# Side-chain variants of a minibinder against a DUF2958 domain-containing protein

The target is a DUF2958 domain-containing protein.

Target sequence: MKLLTKELEAKLPPLYSQDGRGDEAIALVKFFTPDSSWTWYATEYDAKERIFFGLVDGFEMELGYFSLDELQSIKGSLGLSVERDIYFSPTKLSTLMQRNTL

Starting binder sequence: SPLDFLSPEELAEIRRLGREFAKKRGKPGYTEERQVLRFALFKARHKARTTGSEEALEAYRALRAELAQ

A model of the two together, with the target as the first chain:
Amino acid sequence: MKLLTKELEAKLPPLYSQDGRGDEAIALVKFFTPDSSWTWYATEYDAKERIFFGLVDGFEMELGYFSLDELQSIKGSLGLSVERDIYFSPTKLSTLMQRNTL
Amino acid sequence: SPLDFLSPEELAEIRRLGREFAKKRGKPGYTEERQVLRFALFKARHKARTTGSEEALEAYRALRAELAQ
């Protein structure tokens, strides 16, 4: 599946545009591995370098950079590629960070 | 150094990215040095996930701790 459509690329704000919001920043896109436990939420995107900023739930849950090229290269435990969650609605980072406590 | 897991080419790329992404913002949290750490964290995470490298995973944990300061 296509991870980043032209529509989503246009909706994702540039890097640092949500800095003032802290954990109230809005994640617009969710990527996940269907056959392992990794999830990426993007709040911002730099089209020149193909770099996202957002929340990565992998080894640990952390805010940081990840790239479109990284996501396109990943294979999970059954050899499945990363997918975009088409049912994901814009969600605050604070909400996403709290989901594992419920 | 938590950057020792990187090749010279990788370090040069991370320093270029750190410099470029620091220029967008003159705040203390976005200095070139801290952006380099953030991109190094990204590289360590990716290497650890894709190769299972214990060196990369140790670097990842060290970089997380340094960035938390």
């Amino acid at each position: 599946m296509k991870l980043l459509t032209k529509e989503l690329e246009a909706k994702l704000p540039p890097l640092y545009s949500q800095d003032g919001r802290g954990d109230e920043a809005i994640a617009l896109v969710k990527f996940f591995t269907p056959d392992s436990s990794w999830t990426w939420y993007a709040t911002e995107y730099d089209a020149k370098e193909r770099i996202f900023f957002g929340l990565v739930d992998g080894f640990e849950m952390e805010l940081g950079y990840f790239s479109l090229d990284e996501l396109q290269s990943i294979k999970g435990s059954l050899g499945l590629s990363v997918e975009r969650d088409i049912y994901f609605s814009p969600t605050k980072l604070s909400t996403l960070m709290q989901r594992n406590t419920l | 150094s938590p950057l020792d897991f990187l090749s010279p080419e990788e370090l040069a790329e991370i320093r270029r990215l750190g410099r470029e992404f620091a220029k967008k913002r003159g705040k203390p949290g976005y200095t070139e040095e801290r952006q380099v750490l953030r991109f190094a964290l990204f590289k360590a995470r990716h290497k650890a996930r894709t190769t299972g490298s214990e060196e990369a995973l140790e670097a990842y944990r060290a970089l997380r701790a340094e960035l938390a300061q």

Nothing here is measured in the laboratory: all structures are predicted, and each outcome reflects a model's assessment of the interface.

## Trial 1. Gln35Trp/Phe39Tyr

Gln35Trp/Phe39Tyr, in the binder's second helix, is predicted to be severely damaging relative to the starting design, which remains the template. Gln35 hydrogen-bonds to target Tyr16 and Tyr65; tryptophan lies against both rings but bonds only to Tyr16. Phe39 rests on target Ile51 and Tyr65, whereas tyrosine keeps only Ile51. Binder Phe21 also loses Tyr65. A poorer fit around this target ring may be responsible, although the two mutations cannot be separated.

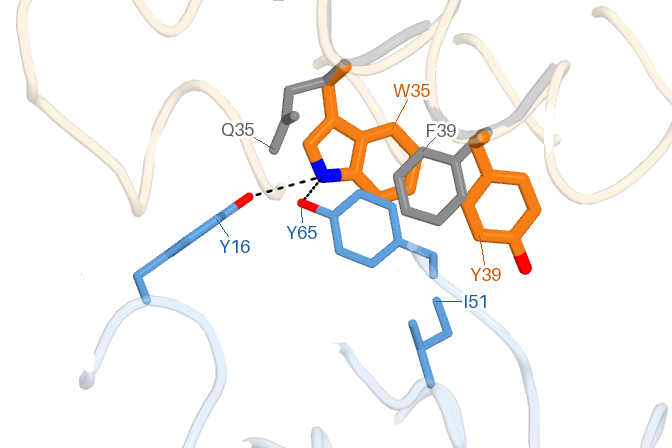
Gln35Trp/Phe39Tyr near target Tyr16, Ile51 and Tyr65, with old side chains in gray, new ones in orange and target residues in blue. Dashes in these pictures mark polar contacts in a single prediction; the discussion ignores those that don't recur across predictions.

## Trial 2. Phe39Tyr/His46Trp

Phe39Tyr/His46Trp ranks far worse than the template. Here Tyr39 retains both target Ile51 and Tyr65, and Trp46, further along helix 2, adds target Ile74 to the histidine's contact with Glu70. In binder helix 1, however, Leu17 and Phe21 lose target Ile51, and Phe21 again loses Tyr65. Suspicion falls on the mutation shared with trial 1, whose added hydroxyl may suit this hydrophobic patch poorly.

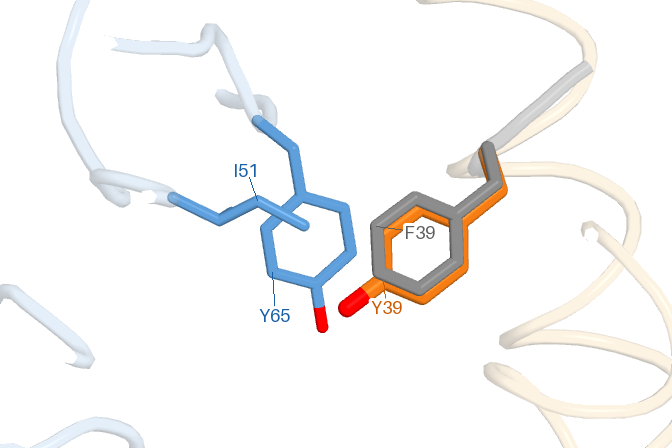
Phe39Tyr beside target Ile51 and Tyr65.

## Trial 3. Glu20Leu/Arg38Gln

Predicted binding is essentially unchanged by Glu20Leu/Arg38Gln, and the template is kept. In helix 1, Glu20 has no consistent partner, while leucine reaches target Glu49. In helix 2, Gln38 lies against target Tyr65 as the arginine does, suggesting that this contact needs no positive charge. Binder Phe21 loses target Ile51 and Tyr65 here too, so those losses alone are unlikely to explain trial 2.

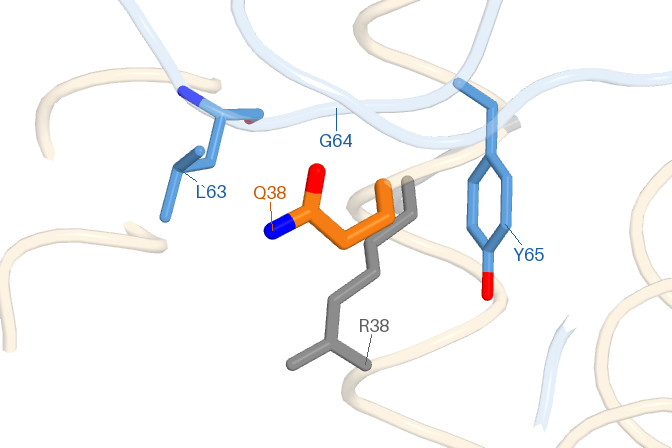
Arg38Gln with target Leu63, Gly64 and Tyr65.

## Trial 4. Glu10Asp/Tyr30Arg

Glu10Asp/Tyr30Arg is predicted to be tolerated, but is not carried forward. Position 10 in helix 1 makes no lasting target contact with either acidic side chain. Tyr30, in the loop after that helix, leans on target Asp19; arginine gives up this contact, and binder Arg25 also stops packing against Asp19. Close packing on this aspartate therefore appears dispensable.

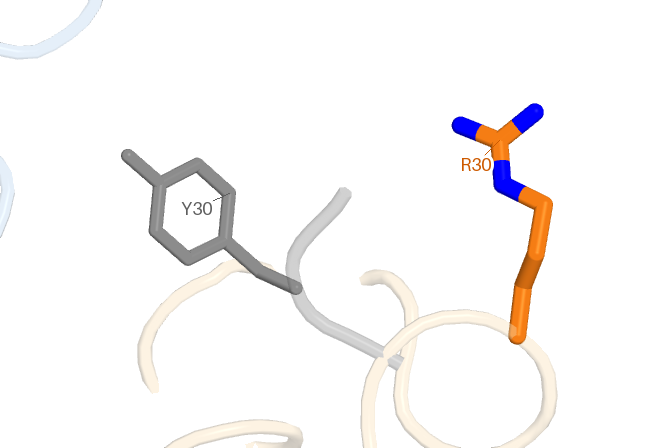
Tyr30Arg, with the old binder overlaid on the new pose and no target residue near enough to draw.

## Trial 5. Arg16Tyr/Phe39Ala

With Arg16Tyr/Phe39Ala, the design is much less likely to bind, by the model. In helix 1, the salt bridge from Arg16 to target Glu49 becomes a hydrogen bond from tyrosine. Ala39 no longer reaches target Ile51 or Tyr65. The binder shifts, losing some packing against target Tyr16, Asp19 and Asp46. Removing a large hydrophobic side chain plausibly unseats it, though the lost charge pair may contribute.

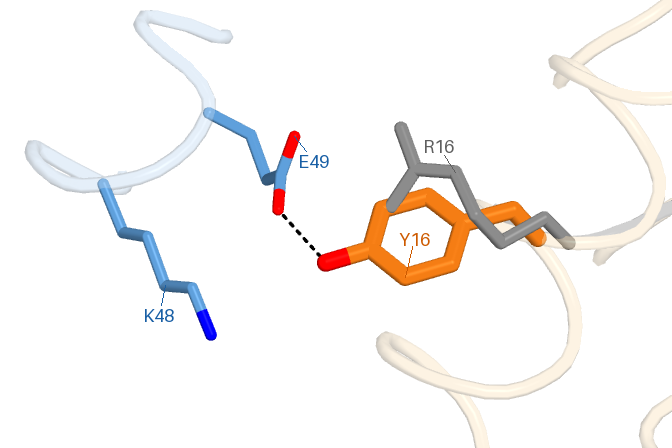
Arg16Tyr near target Lys48 and Glu49.

## Trial 6. Glu20Val/Tyr30Arg

Glu20Val/Tyr30Arg ranks about level with the template and is set aside. Val20 only grazes target Glu49. Unlike in trial 4, Arg30 forms a salt bridge with target Asp19 and lies against Tyr16, while several helix 1 contacts rearrange. The outcome is similar whether or not the arginine engages the target, which suggests that position 30 has little influence.

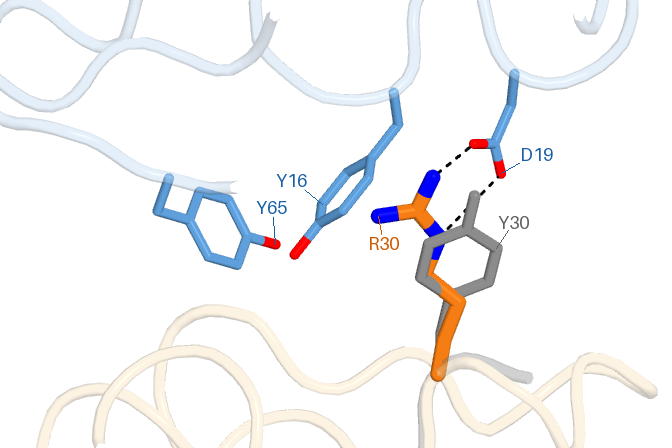
Tyr30Arg with target Tyr16, Asp19 and Tyr65.

## Trial 7. Arg25Ser/Arg49Met

Arg25Ser/Arg49Met is predicted to be advantageous and becomes the template. In helix 2, Met49 gives up the arginine's hydrogen bond to target Ser36, keeps Trp38, Phe59 and Ile74, and adds Trp40. A flexible, uncharged side chain is a reasonable match for this largely aromatic surface. In helix 1, Ser25 retains target Tyr16 but loses Asp19, whose salt bridge passes to binder Lys27. Either mutation could supply the gain.

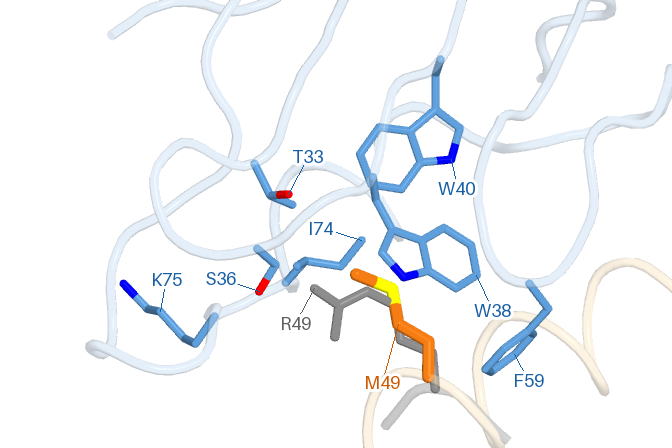
Arg49Met among target residues including Ser36, Trp38, Trp40, Phe59 and Ile74.

## Trial 8. Lys27Gly/His46Tyr

Lys27Gly/His46Tyr leaves predicted binding about the same, so neither mutation is retained. Glycine removes the loop's salt bridge to target Asp19. Tyr46 preserves the histidine's contacts with target Glu70 and Ile74 and adds a hydrogen bond to Ser73. The loss and gain may cancel, or both may be small.

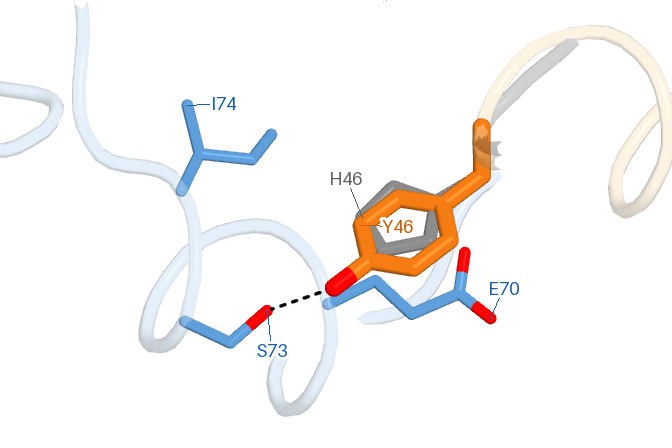
His46Tyr beside target Glu70, Ser73 and Ile74.

## Trial 9. Leu6Phe/Leu41Lys

Leu6Phe/Leu41Lys improves predicted binding, and both mutations enter the template. Position 6, in the N-terminal loop, has no regular target partner before or after. In helix 2, Leu41 merely brushes target Glu62, whereas lysine forms a salt bridge with it. Binder helix 3 also engages further, with Arg61 pairing with target Glu60 and Arg64 bonding to the backbone of target Met61. Charge complementarity along this acidic stretch is the likelier explanation, though an indirect effect of Phe6 remains possible.

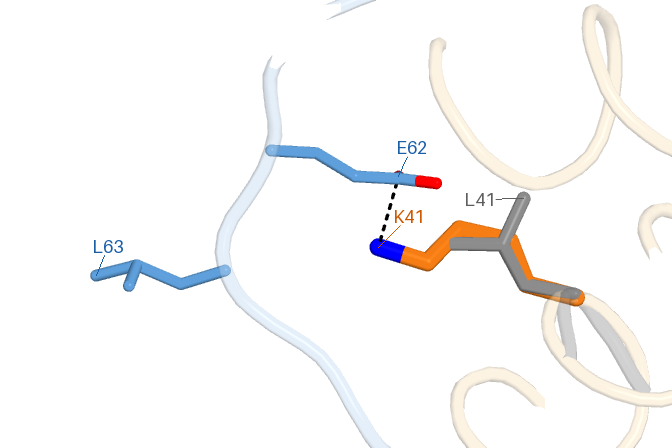
Leu41Lys with target Glu62 and Leu63.

## Trial 10. Phe21Ile/Tyr60Val

Predicted binding is sharply reduced by Phe21Ile/Tyr60Val. Ile21 keeps target Leu15 and Tyr16 and gains Tyr65, but lacks the phenylalanine's reach to Asp46, Glu49 and Ile51. In helix 3, Tyr60 lies against target Phe59 and hydrogen-bonds to Glu62; the short valine does neither. Binder Phe42 also trades target Phe66, Ser67 and Glu70 for Val56 and Glu62. Both new residues are β-branched, so reduced helix stability could compound the lost contacts.

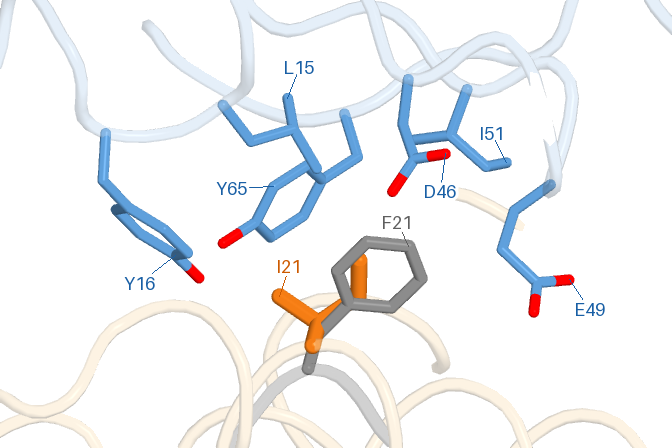
Phe21Ile among target Leu15, Tyr16, Asp46, Glu49, Ile51 and Tyr65.

## Trial 11. Phe21Met/Phe42Asp

Phe21Met/Phe42Asp is predicted to be tolerated, and the template stands. Met21 contacts only target Leu15 and Tyr16, losing the same three partners as isoleucine. This points toward Tyr60Val, or β-branching, as the problem in trial 10. In helix 2, Phe42 spans target Tyr65, Phe66, Ser67 and Glu70; aspartate instead touches Gly64 and Tyr65 and sits near the like-charged Glu62. Its hydrogen bond to the Tyr65 backbone may compensate, but the contacts do not fully explain the tolerance.

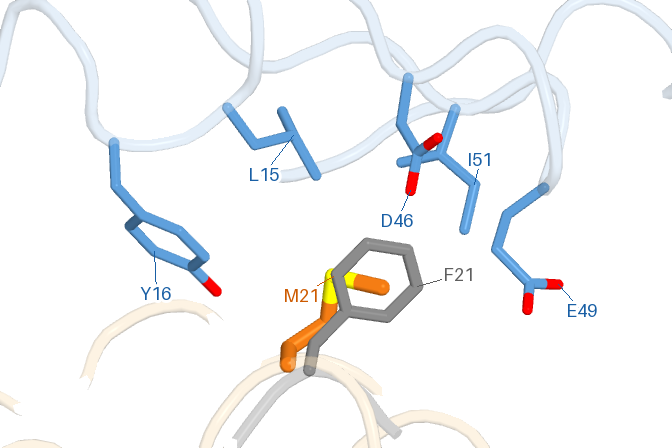
Phe21Met with target Leu15, Tyr16, Asp46, Glu49 and Ile51.

## Trial 12. Phe39Met/Phe42Met

Phe39Met/Phe42Met ranks better and is adopted as the template. Met39 keeps target Tyr65 but releases Ile51. One helical turn away, Met42 picks up Ile51, retaining target Tyr65 and Phe66 while leaving Ser67 and Glu70. Binder Phe21 regains target Tyr65 and a backbone hydrogen bond to Tyr16. The two flexible methionines may share this hydrophobic patch more comfortably than two rigid rings, with Met39 offering more reach than alanine and none of tyrosine's hydroxyl polarity.

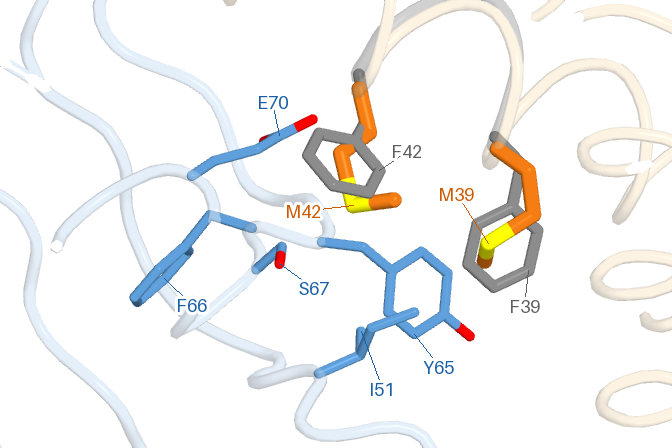
Phe39Met/Phe42Met with target Ile51, Tyr65, Phe66, Ser67 and Glu70.

## Trial 13. Glu20Tyr/Met42Tyr

By the model, Glu20Tyr/Met42Tyr is less likely to bind than the template. Glu20 only skims target Lys48 and Glu49, whereas tyrosine settles against both and hydrogen-bonds to Asp46. Tyr42 keeps the methionine's partners and adds target Ser67 and Glu70. Nearby, however, binder Lys43 loses its salt bridge to Glu70, and binder His46 its hydrogen bond to target Ser73. The added bulk may disturb neighbouring interactions, illustrating that more contacts need not mean a better design.

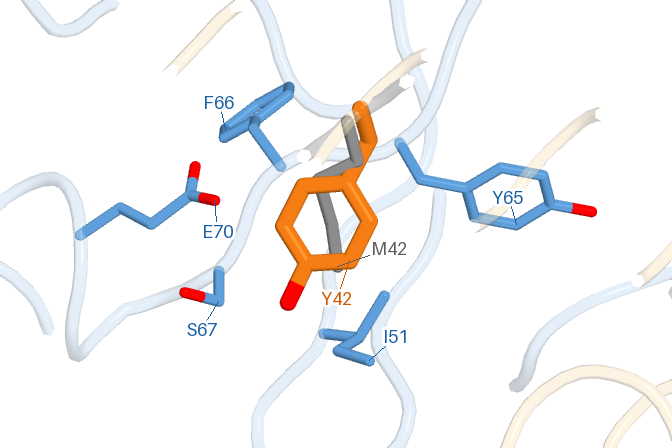
Met42Tyr beside target Ile51, Tyr65, Phe66, Ser67 and Glu70.

## Trial 14. Phe21Leu/Met49Trp

Phe21Leu/Met49Trp ranks alongside the template without replacing it. Leu21 keeps target Leu15, Tyr65 and the backbone bond to Tyr16, but loses Asp46, Glu49 and Ile51. Trp49 retains all the methionine's partners and adds target Thr33. Unless opposing effects cancel, position 21 does not require a ring, and position 49 has room for one.

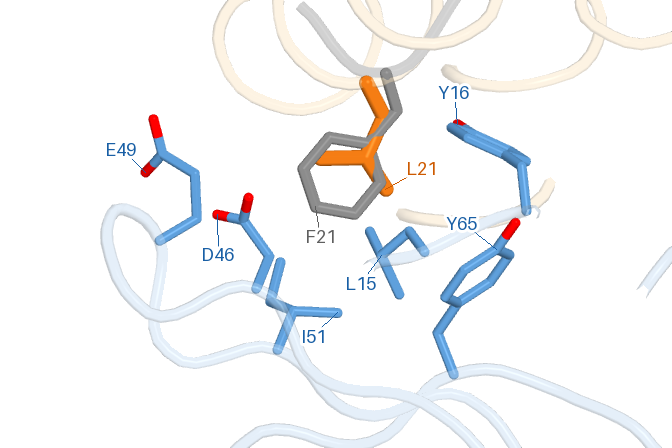
Phe21Leu among target Leu15, Tyr16, Asp46, Glu49, Ile51 and Tyr65.

## Trial 15. Leu17Asn/Lys43Tyr

Leu17Asn/Lys43Tyr is predicted to be damaging. Leu17 in helix 1 covers target Glu49 and Ile51, which the polar asparagine scarcely reaches. In helix 2, Tyr43 loses the lysine's salt bridge to target Glu70 and finds no substitute. Either the lost hydrophobic cover or the lost charge pair could account for the decline.

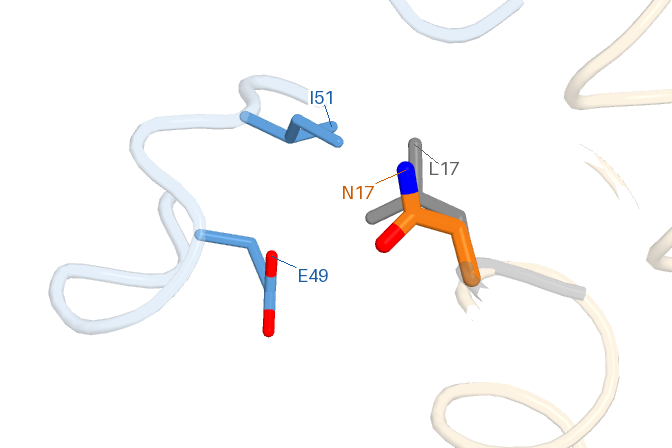
Leu17Asn near target Glu49 and Ile51.

## Trial 16. Gln35His/His46Leu

Gln35His/His46Leu reduces predicted binding. Like tryptophan in trial 1, His35 keeps the hydrogen bond to target Tyr16 but not that to Tyr65. Leu46 still touches target Glu70 and Ile74 but cannot bond to Ser73, and binder Arg45 replaces Lys43 as the salt-bridge partner of Glu70. Each mutation removes a hydrogen bond, and either loss may matter.

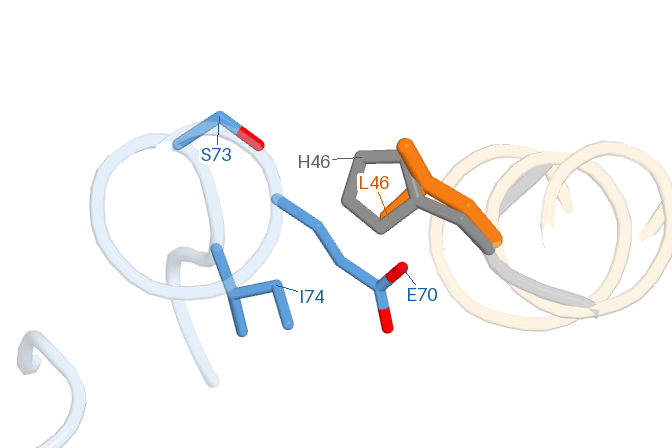
His46Leu with target Glu70, Ser73 and Ile74.

## Trial 17. Lys27Arg/Lys43Ser

Lys27Arg/Lys43Ser is predicted to be neutral and is not adopted. Arg27 preserves the loop's salt bridge to target Asp19 and adds packing against it. Ser43 loses the bridge to target Glu70, keeping only a marginal contact. Unless Arg27 compensates, that bridge is dispensable, making Leu17Asn the more probable cause of the decline in trial 15.

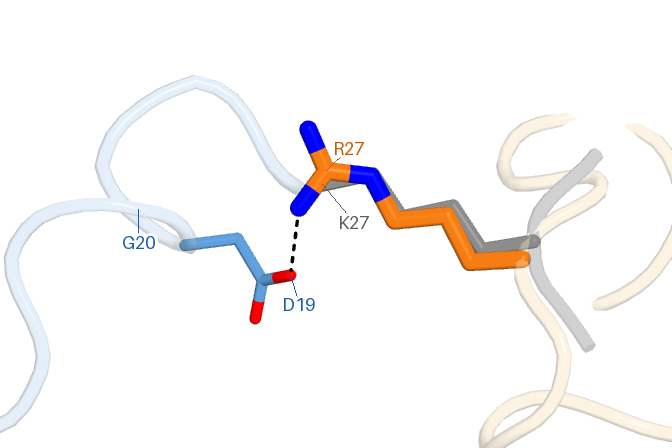
Lys27Arg beside target Asp19 and Gly20.

## The final design and the target's preferences

The best design is the template from trial 12, Leu6Phe/Arg25Ser/Phe39Met/Leu41Lys/Phe42Met/Arg49Met. It ranks far better than the starting design, and its interface is predicted with confidence.

Final binder sequence: SPLDFFSPEELAEIRRLGREFAKKSGKPGYTEERQVLRMAKMKARHKAMTTGSEEALEAYRALRAELAQ

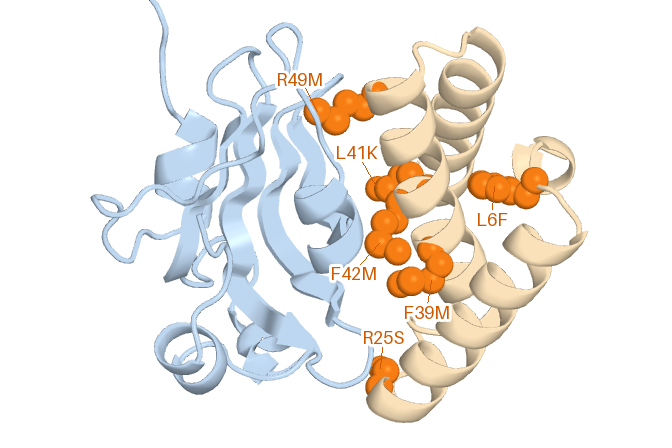
The final complex, with the target in pale blue, the binder in pale orange and side chains that differ from the start as orange spheres.

The predictions favor nonpolar cover over two target patches. Around target Ile51 and Tyr65, they favor binder Leu17, methionines at 39 and 42, and phenylalanine at 21, where leucine or methionine also appears acceptable. Around target Trp38, Trp40 and Phe59, they favor methionine or tryptophan at binder position 49, with binder Tyr60 flanking Phe59.

The preferred polar contacts place binder Lys41, Arg45, Arg61 and Arg64 against target Glu60 and Glu62, and keep binder Arg16 paired with target Glu49. Binder Gln35 links target Tyr16 and Tyr65, while histidine or tyrosine at binder position 46 can bond to target Ser73. Binder positions 10, 27, 30 and 38 appear more permissive.

Because the mutations come in pairs, individual liabilities are inferred. With that caution, the predictions favor avoiding tyrosine or alanine at binder position 39, aromatic rings at 35, a small polar residue at 17, paired tyrosines at 20 and 42, and β-branched replacements for the rings at 21 and 60.